# Designing an antibody against acylphosphatase

The target is acylphosphatase from Apocrita: MQAVDDPLCREPLISVEFEVFGKVQGVYFPKYVKDICLQLKICGWVKNSKTGTILGKMQGPRALVDQMAQWLTSVGSPGSEIHHCEFTNWETVTKQQYQGFMIRF

The starting antibody Fv, numbered sequentially along each chain: VH: EVQLVQSGAEVKKPGSSVKVSCKASGGYFRLATDSWVRQAPGQGLEWMGGYIPLFGKANYAQKFQGRVTITADESTSTAYMELSSLRSEDTAVYYCARLEYITTSSGGVGYIKGFYWGQGTLVTVSS VL: DIQMTQSPSSLSASVGDRVTITCRASQSVYFFLNWYQQKPGKAPKLLIYDATKLESGVPSRFSGSGSGTDFTLTISSLQPEDFATYYCQQILSVPWTFGQGTKLEIK

Here is the predicted structure of the unmutated complex.
Amino acid sequence: MQAVDDPLCREPLISVEFEVFGKVQGVYFPKYVKDICLQLKICGWVKNSKTGTILGKMQGPRALVDQMAQWLTSVGSPGSEIHHCEFTNWETVTKQQYQGFMIRF
Amino acid sequence: EVQLVQSGAEVKKPGSSVKVSCKASGGYFRLATDSWVRQAPGQGLEWMGGYIPLFGKANYAQKFQGRVTITADESTSTAYMELSSLRSEDTAVYYCARLEYITTSSGGVGYIKGFYWGQGTLVTVSS
Amino acid sequence: DIQMTQSPSSLSASVGDRVTITCRASQSVYFFLNWYQQKPGKAPKLLIYDATKLESGVPSRFSGSGSGTDFTLTISSLQPEDFATYYCQQILSVPWTFGQGTKLEIK
Repeated sequence: MQAVDDPLCREPLISVEFEVFGKVQGVYFPKYVKDICLQLKICGWVKNSKTGTILGKMQGPRALVDQMAQWLTSVGSPGSEIHHCEFTNWETVTKQQYQGFMIRF
Repeated sequence: EVQLVQSGAEVKKPGSSVKVSCKASGGYFRLATDSWVRQAPGQGLEWMGGYIPLFGKANYAQKFQGRVTITADESTSTAYMELSSLRSEDTAVYYCARLEYITTSSGGVGYIKGFYWGQGTLVTVSS
Repeated sequence: DIQMTQSPSSLSASVGDRVTITCRASQSVYFFLNWYQQKPGKAPKLLIYDATKLESGVPSRFSGSGSGTDFTLTISSLQPEDFATYYCQQILSVPWTFGQGTKLEIK
């Protein structure tokens, strides 16, 4: 019987960096990202960049990171206007490398 | 496993709307991402939009923005796609599709469990 | 939007042949690429996910390779039931675009 454990139950967590472009500052975007990621137990950080974008990094289970990436691309904080979102440095990690989720600066 | 059962074929007049349903059986709703994909006769697959259950929000391909509405009813595990202002080039088979992820009793959420397709719904738009 | 380009658009091959189909993304999609098989009148069926991982129940003659922008689907020994159209799809970012398809005909 193979129902006890997934033989690949050590499936890697996903790590990704993101940059959100548009009218995305001054609309509490980092606060929304932090609150959502804490609730989903996605670790990492987010900040307002000097060039007017939102920058960050997130790590967590594939299903949650995938849906958060769609939120960053298509939804955003209320009042935001997202023109596009770039995702870079996709990789698998064996464990989450940050304690919780923090706004930086 | 997960089965996706779509509503039946429809014949529509230009300018009208169609609403296609997709009922899922089995699986976990919140650990899935749904898509709507269409295929015109003799043509390839075209992604129309999707639904993000964690946020209760839809997203749309730019081509369909303003004409398509994607919703879901979590209590019945049913997704809906409504396409308005129909024209003859909207004649196609419309598919719902679901990407599901594995969960384990140890709390792991990891890799793709499966990618499931409904049987398709033919929508014919003719005068 | 990320555009996906498949090559060739169609091909003919004999039972037992090794067949390769390529898919190129307009920008890196890392490993977020799926391959599907579609037979006439049927819904698509997942063959390969995350560029290289074989879906459960899919014969081992199917394999995927590549990452970034260039991906390949290989059928190591073509069988009569492999007559179908094959699609790649990126799932990195919405819209989750498909390649235009590759029609594989058995001689």

All structures and changes in binding are computed predictions, not measurements.

## Design 1: heavy-chain V109G

Problem: Heavy-chain V109 in CDR-H3 rests against target P61. What happens when glycine removes its side chain?

Solution: Predicted affinity decreases sharply, and no reliable pose emerges. Lost packing or a more flexible loop may be responsible in this starting context.

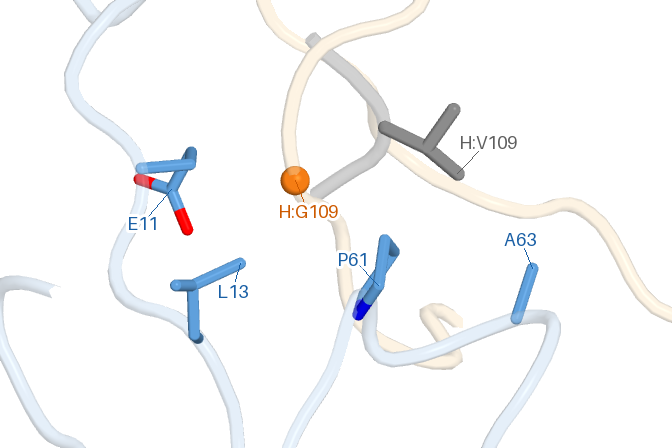
Heavy-chain V109G on the earlier pose, with target E11, L13, P61 and A63 (old side chain gray, new orange, target blue). Each close-up shows one of several predicted models, with close polar atoms joined by dashes; the description keeps to bonds found in a majority of the models.

## Design 2: heavy-chain I52S

Problem: Heavy-chain I52 in CDR-H2 packs against the target's helical Q67 and Q70. How does a small, polar serine compare?

Solution: It badly underperforms the starting antibody in silico, and its placement is uncertain. Serine probably offers too little nonpolar surface to cover the glutamine side chains.

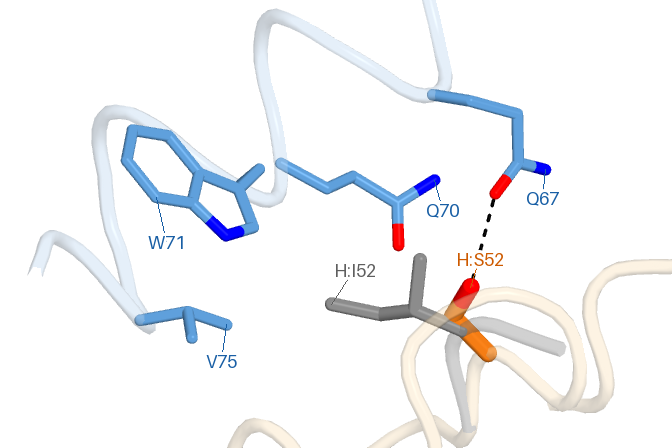
Heavy-chain I52S with target Q67, Q70, W71 and V75.

## Design 3: heavy-chain Y101T

Problem: Heavy-chain Y101 in CDR-H3 lies against target R62, A63 and D66, hydrogen-bonding to D66. What does threonine do here?

Solution: Predicted affinity decreases, with no dependable pose. Threonine keeps a hydroxyl but likely lacks tyrosine's reach and broad packing face.

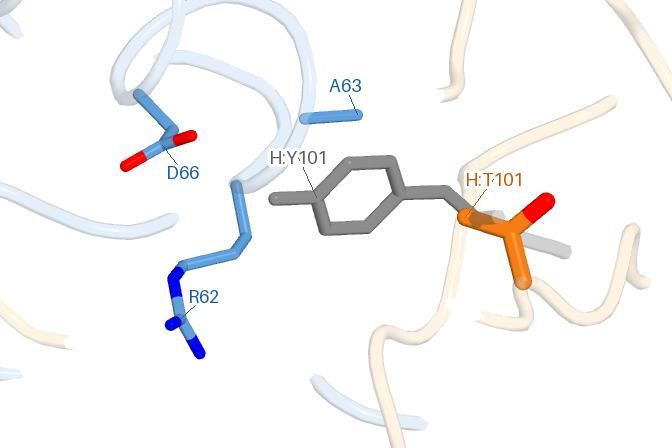
Heavy-chain Y101T with target R62, A63 and D66.

## Design 4: heavy-chain Y111E + light-chain F32Y

Problem: Heavy-chain Y111 in CDR-H3 grazes target E11, while light-chain F32 in CDR-L1 packs against target R62 and W90. What follows from adding a charge and a hydroxyl?

Solution: Predicted affinity increases greatly, making this the current lead. In a shifted pose, heavy-chain E111 forms a salt bridge with target R62, and light-chain Y32 hydrogen-bonds to target D66 while retaining W90 packing. Both plausibly help by partnering charged groups, but their contributions cannot be separated.

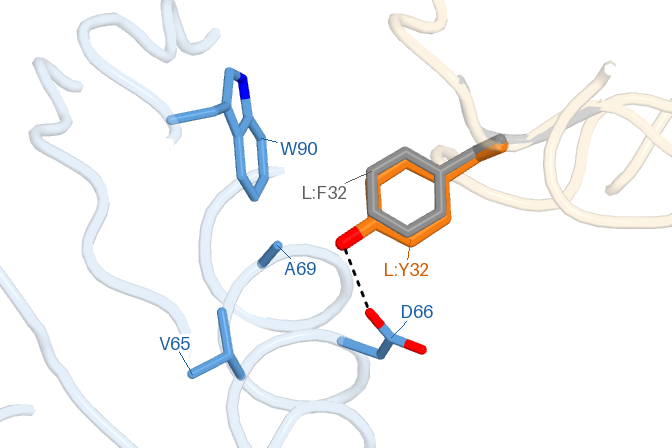
Light-chain F32Y with target V65, D66, A69 and W90, the old binder overlaid on the new pose.

## Design 5: heavy-chain T33I + I52L + T103I

Problem: Heavy-chain T33 in CDR-H1 brushes target Q67, heavy-chain I52 packs against it, and heavy-chain T103 in CDR-H3 has no consistent partner. How do these aliphatic replacements fare?

Solution: The design falls far below the current lead in silico. With no trustworthy pose, contacts cannot explain the result.

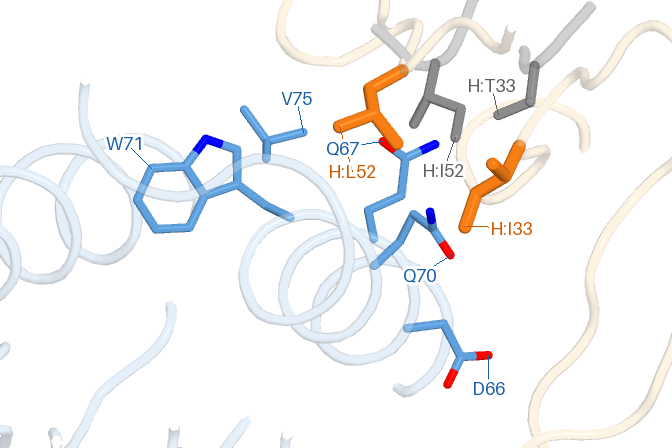
Heavy-chain I52L and T33I with target D66, Q67, Q70, W71 and V75.

## Design 6: heavy-chain D34I + G108S + V109Y

Problem: Heavy-chain D34 and G108 make no lasting target contact, and heavy-chain V109 now touches target A63. What is the effect of these three substitutions?

Solution: They are predicted to destabilize the complex severely, leaving the pose unresolved. Added bulk in CDR-H3 could interfere, but no substitution is tested alone.

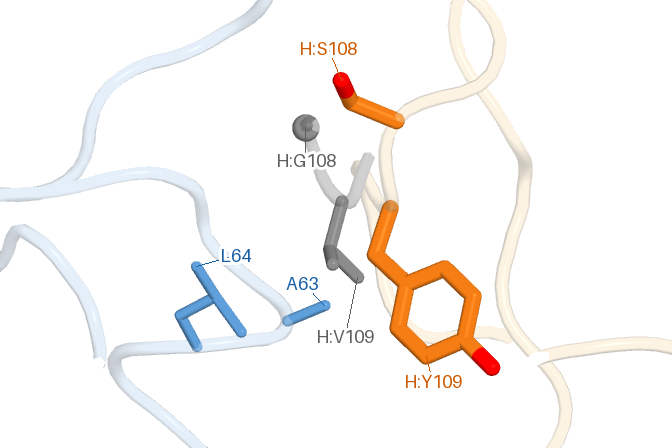
Heavy-chain V109Y and G108S with target A63 and L64.

## Design 7: heavy-chain L31Y + L54Y + Y101W

Problem: Heavy-chain L31 and L54 make backbone hydrogen bonds to target Q67, and L54 also packs against target I36, L40, Q67, M68 and W71. Heavy-chain Y101 contacts target A63 and D66. How do larger aromatics compare?

Solution: Predicted affinity decreases steeply, and the antibody docks differently. Heavy-chain Y54 meets target I36, Q39 and W71, heavy-chain Y31 skims target K31 and D35, and heavy-chain W101 trades its D66 bond for packing on target Q39. Together, the rings may be too large for the original fit.

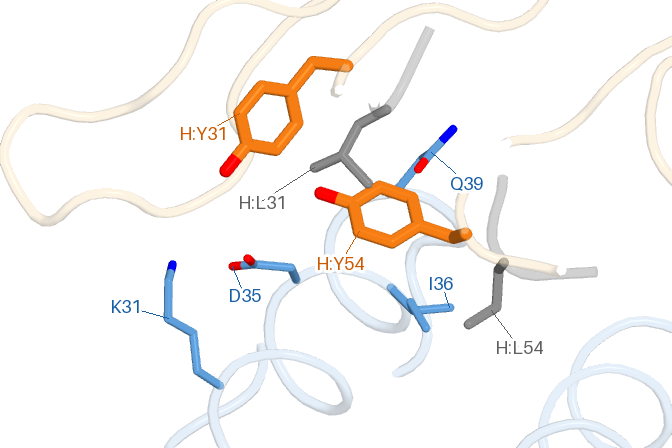
Heavy-chain L54Y and L31Y with target K31, D35, I36 and Q39, the old binder overlaid on the new pose.

## Design 8: heavy-chain P53Y + V109G + light-chain Y32W

Problem: Heavy-chain P53 in CDR-H2 grazes target Q67, and heavy-chain V109 touches target A63. Light-chain Y32 contacts target D66 and W90. What does this combination do?

Solution: It outperforms the current lead in silico and replaces it. The pose shifts: light-chain W32 keeps the D66 hydrogen bond and W90 packing and adds target R62. The heavy-chain G109 backbone bonds to target E11, heavy-chain T33 bonds to target Q70, and heavy-chain Y53 has no steady partner. Credit cannot be divided, but V109G was costly alone in Design 1, so its effect likely depends on its surroundings.

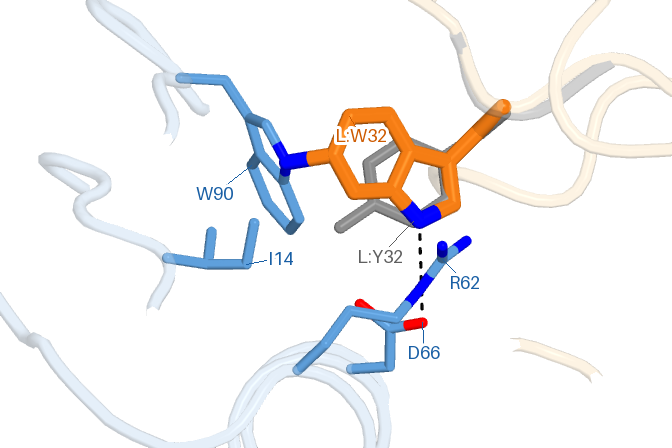
Light-chain Y32W with target I14, R62, D66 and W90, the old binder overlaid on the new pose.

## Design 9: heavy-chain T33V

Problem: Heavy-chain T33 packs against and hydrogen-bonds to target Q70. What happens with similarly shaped valine?

Solution: The substitution is predicted to destabilize the complex. Valine touches target Q67 instead, and heavy-chain T103 loses hydrogen bonds to target A3 and D5. Swapping hydroxyl for methyl removes the Q70 bond, the likeliest cause.

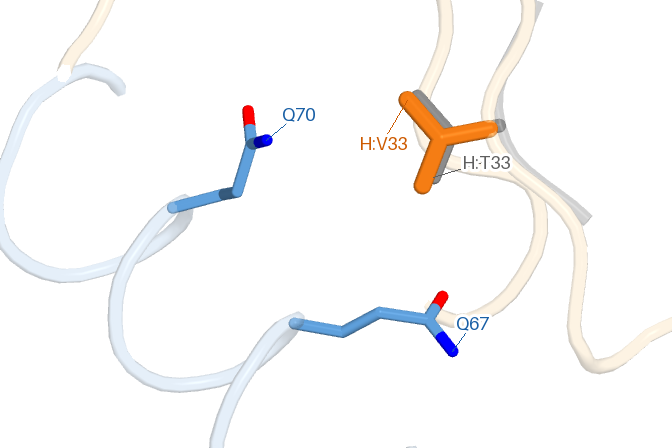
Heavy-chain T33V with target Q67 and Q70.

## Design 10: heavy-chain F55W + Y101K + G108R

Problem: Heavy-chain F55 in CDR-H2 nestles among target I36, L40, Q67, M68 and W71. Heavy-chain Y101 hydrogen-bonds to target D66, and the heavy-chain G108 backbone to target E11. How do a larger ring and two positive charges fare?

Solution: The design greatly underperforms in silico. In a shifted pose, heavy-chain K101 forms a salt bridge with target D66, and heavy-chain W55 bonds to the target Q67 backbone. However, W55 loses target L40 and M68, and heavy-chain R108 finds no stable partner. These losses may outweigh the gains.

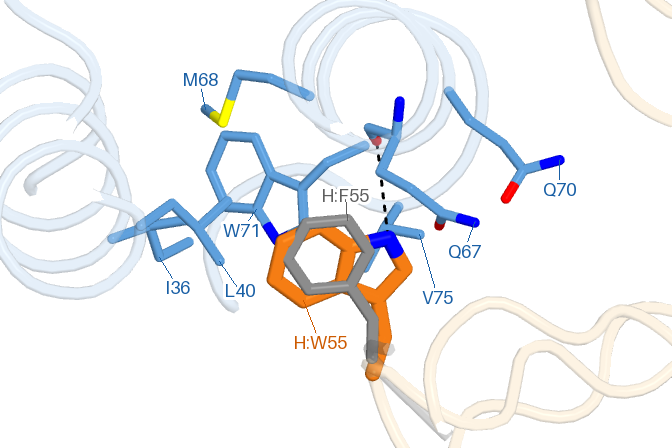
Heavy-chain F55W with target I36, L40, Q67, M68, Q70, W71 and V75.

## Design 11: heavy-chain I52V

Problem: Heavy-chain I52 now packs against target Q70. What does removing one carbon do?

Solution: Predicted affinity decreases. Valine touches both target Q67 and Q70, so the contacts offer no explanation. As with serine, a smaller side chain may fill the space less well.

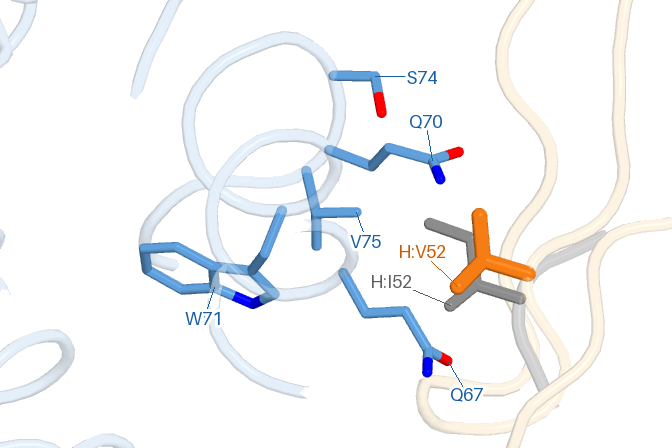
Heavy-chain I52V with target Q67, Q70, W71, S74 and V75.

## Design 12: heavy-chain L31E + T104K + K113R

Problem: Heavy-chain L31 skims target A63, L64 and Q67. In CDR-H3, heavy-chain T104 hydrogen-bonds to target E11, and heavy-chain K113 forms a salt bridge with target D5. What follows from these charged replacements?

Solution: Predicted affinity drops heavily, and the pose shifts. Heavy-chain E31 remains peripheral, while heavy-chain K104 loses target E11. Heavy-chain R113 pairs with target D66 but approaches the like-charged R62, and heavy-chain Y101 loses its D66 bond. The disrupted polar network is a plausible cause.

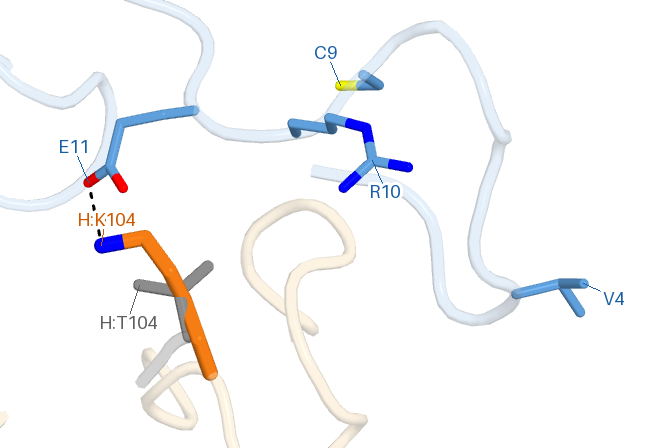
Heavy-chain T104K with target V4, C9, R10 and E11.

## Design 13: heavy-chain L54P

Problem: Heavy-chain L54 in CDR-H2 rests on target L40 and Q67. How does proline behave here?

Solution: It is predicted to destabilize the complex strongly. The antibody adopts another pose, with proline touching only target I36. Proline's short ring and constrained backbone probably cannot reproduce leucine's fit.

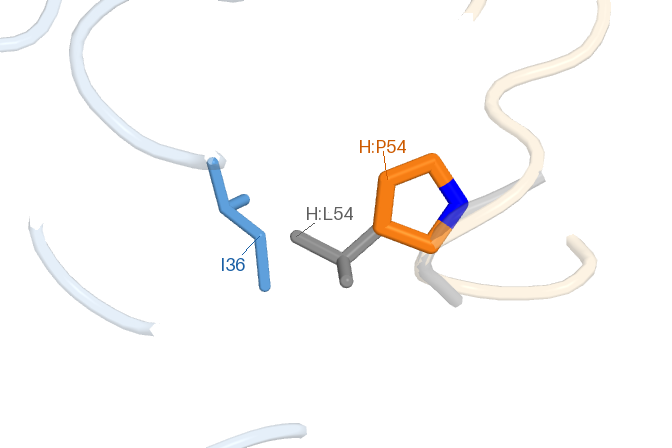
Heavy-chain L54P with target I36, the old binder overlaid on the new pose.

## Design 14: heavy-chain F55Q + T104Y + light-chain W32I

Problem: Heavy-chain F55 covers the largely nonpolar patch around target M68, and heavy-chain T104 bonds to target E11. Light-chain W32 contacts target R62, D66 and W90. What happens when all three change?

Solution: The design underperforms by a wide margin in silico. Heavy-chain Q55 makes only a hydrogen bond to the target Q67 backbone, and light-chain I32 keeps only target W90. Heavy-chain Y104 packs along target C9 to P12, but E11 loses its bonds to heavy-chain positions 104, 108 and 109. Lost packing and hydrogen bonds likely both contribute.

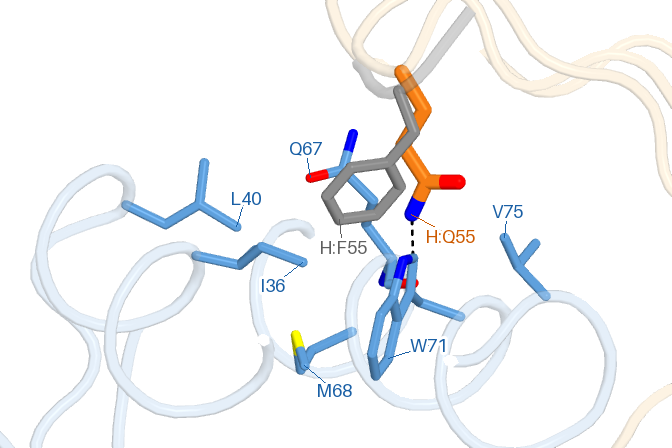
Heavy-chain F55Q with target I36, L40, Q67, M68, W71 and V75.

## Design 15: light-chain S93Y

Problem: Light-chain S93 in CDR-L3 only brushes target T73. What does tyrosine do in its place?

Solution: Predicted affinity increases, and this becomes the current lead. Tyrosine packs against target F87 and hydrogen-bonds to its backbone. Reaching this strand apparently outweighs a lost bond between heavy-chain T103 and target A3.

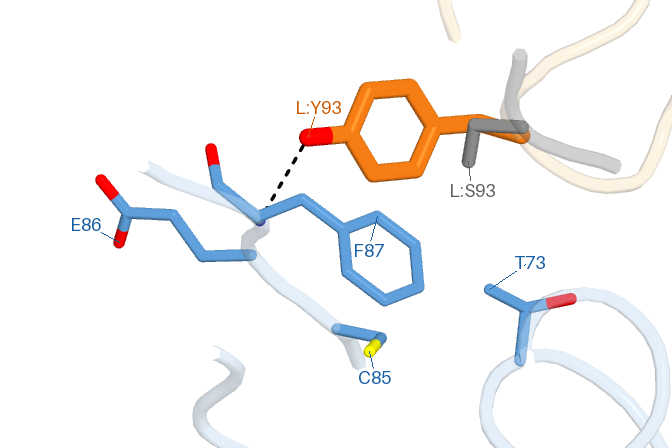
Light-chain S93Y with target T73, C85, E86 and F87.

## Design 16: heavy-chain Y101R + G108A + G109D

Problem: Heavy-chain Y101 contacts target A63 and D66, while the heavy-chain G108 and G109 backbones bond to target E11. How do these CDR-H3 substitutions fare?

Solution: Predicted affinity decreases dramatically. The pose shifts, heavy-chain R101 lies beside the like-charged target K41, and both backbone bonds to E11 disappear. Side chains may distort the glycine-rich loop, and an aspartate could repel E11, though neither effect is isolated.

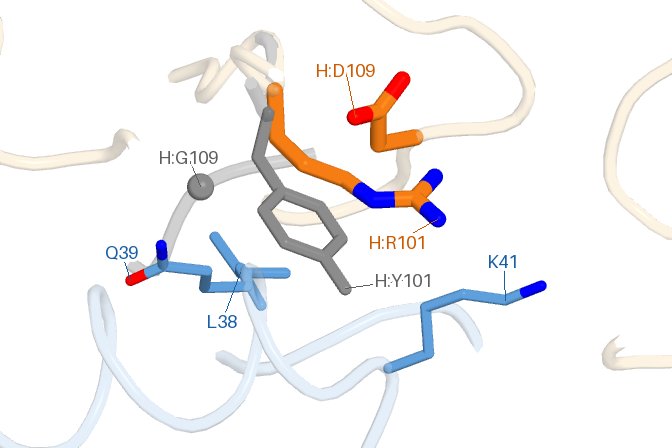
Heavy-chain Y101R and G109D with target L38, Q39 and K41, the old binder overlaid on the new pose.

## Design 17: heavy-chain S105D

Problem: Heavy-chain S105 in CDR-H3 lightly touches target V4 and P7. What does a negative charge do here?

Solution: Predicted affinity is essentially unchanged, and the current lead stays. Aspartate has no regular partner, and heavy-chain T103 loses contacts with target V4 and D5, suggesting that this edge contributes little.

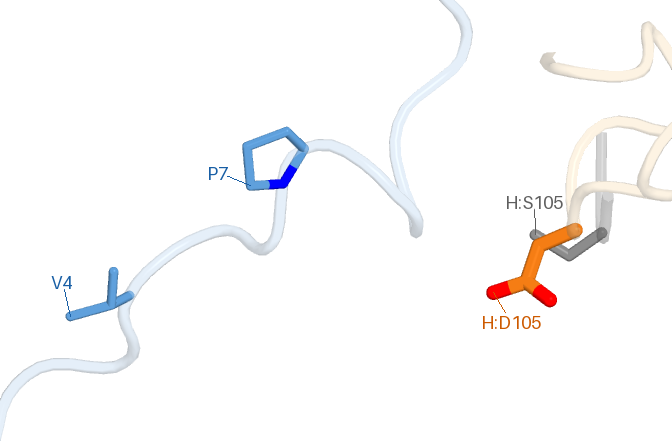
Heavy-chain S105D with target V4 and P7.

## What this target wants from a binder

The best design comes from Design 15. It carries heavy-chain P53Y + V109G + Y111E and light-chain F32W + S93Y, has a confidently modelled interface, and far outperforms the starting antibody in silico.

Its sequence: VH: EVQLVQSGAEVKKPGSSVKVSCKASGGYFRLATDSWVRQAPGQGLEWMGGYIYLFGKANYAQKFQGRVTITADESTSTAYMELSSLRSEDTAVYYCARLEYITTSSGGGGEIKGFYWGQGTLVTVSS VL: DIQMTQSPSSLSASVGDRVTITCRASQSVYFWLNWYQQKPGKAPKLLIYDATKLESGVPSRFSGSGSGTDFTLTISSLQPEDFATYYCQQILYVPWTFGQGTKLEIK

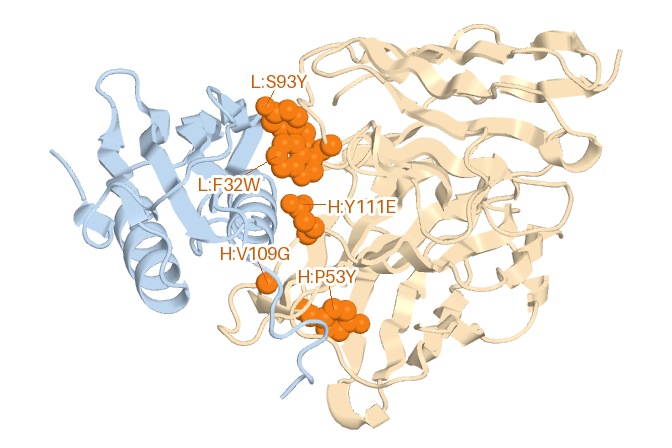
The final complex, with the target pale blue, the binder pale orange and side chains that differ from the start as orange spheres.

Along the target's helices, the predictions favor closely fitting hydrophobic side chains: heavy-chain I52 on target Q70, and heavy-chain L54 and F55 on the patch formed by target I36, L40, Q67, M68 and W71. Target Q70 also favors a hydrogen bond from heavy-chain T33.

Target D66 is best served by aromatics that donate hydrogen bonds, heavy-chain Y101 and light-chain W32, and target R62 by acids, heavy-chain E111 and light-chain D50. Light-chain W32 and Y93 extend aromatic packing to target W90 and F87. In the final pose, heavy-chain T104, G108 and G109 hydrogen-bond to target E11, although the evidence for these residues comes from combined substitutions.

The predictions argue against shrinking heavy-chain I52 or Y101, removing the heavy-chain T33 hydroxyl, or placing proline at heavy-chain position 54. Combinations that crowd the hydrophobic patch or the CDR-H3 glycines also fare poorly, as do those that gain a salt bridge while giving up established contacts.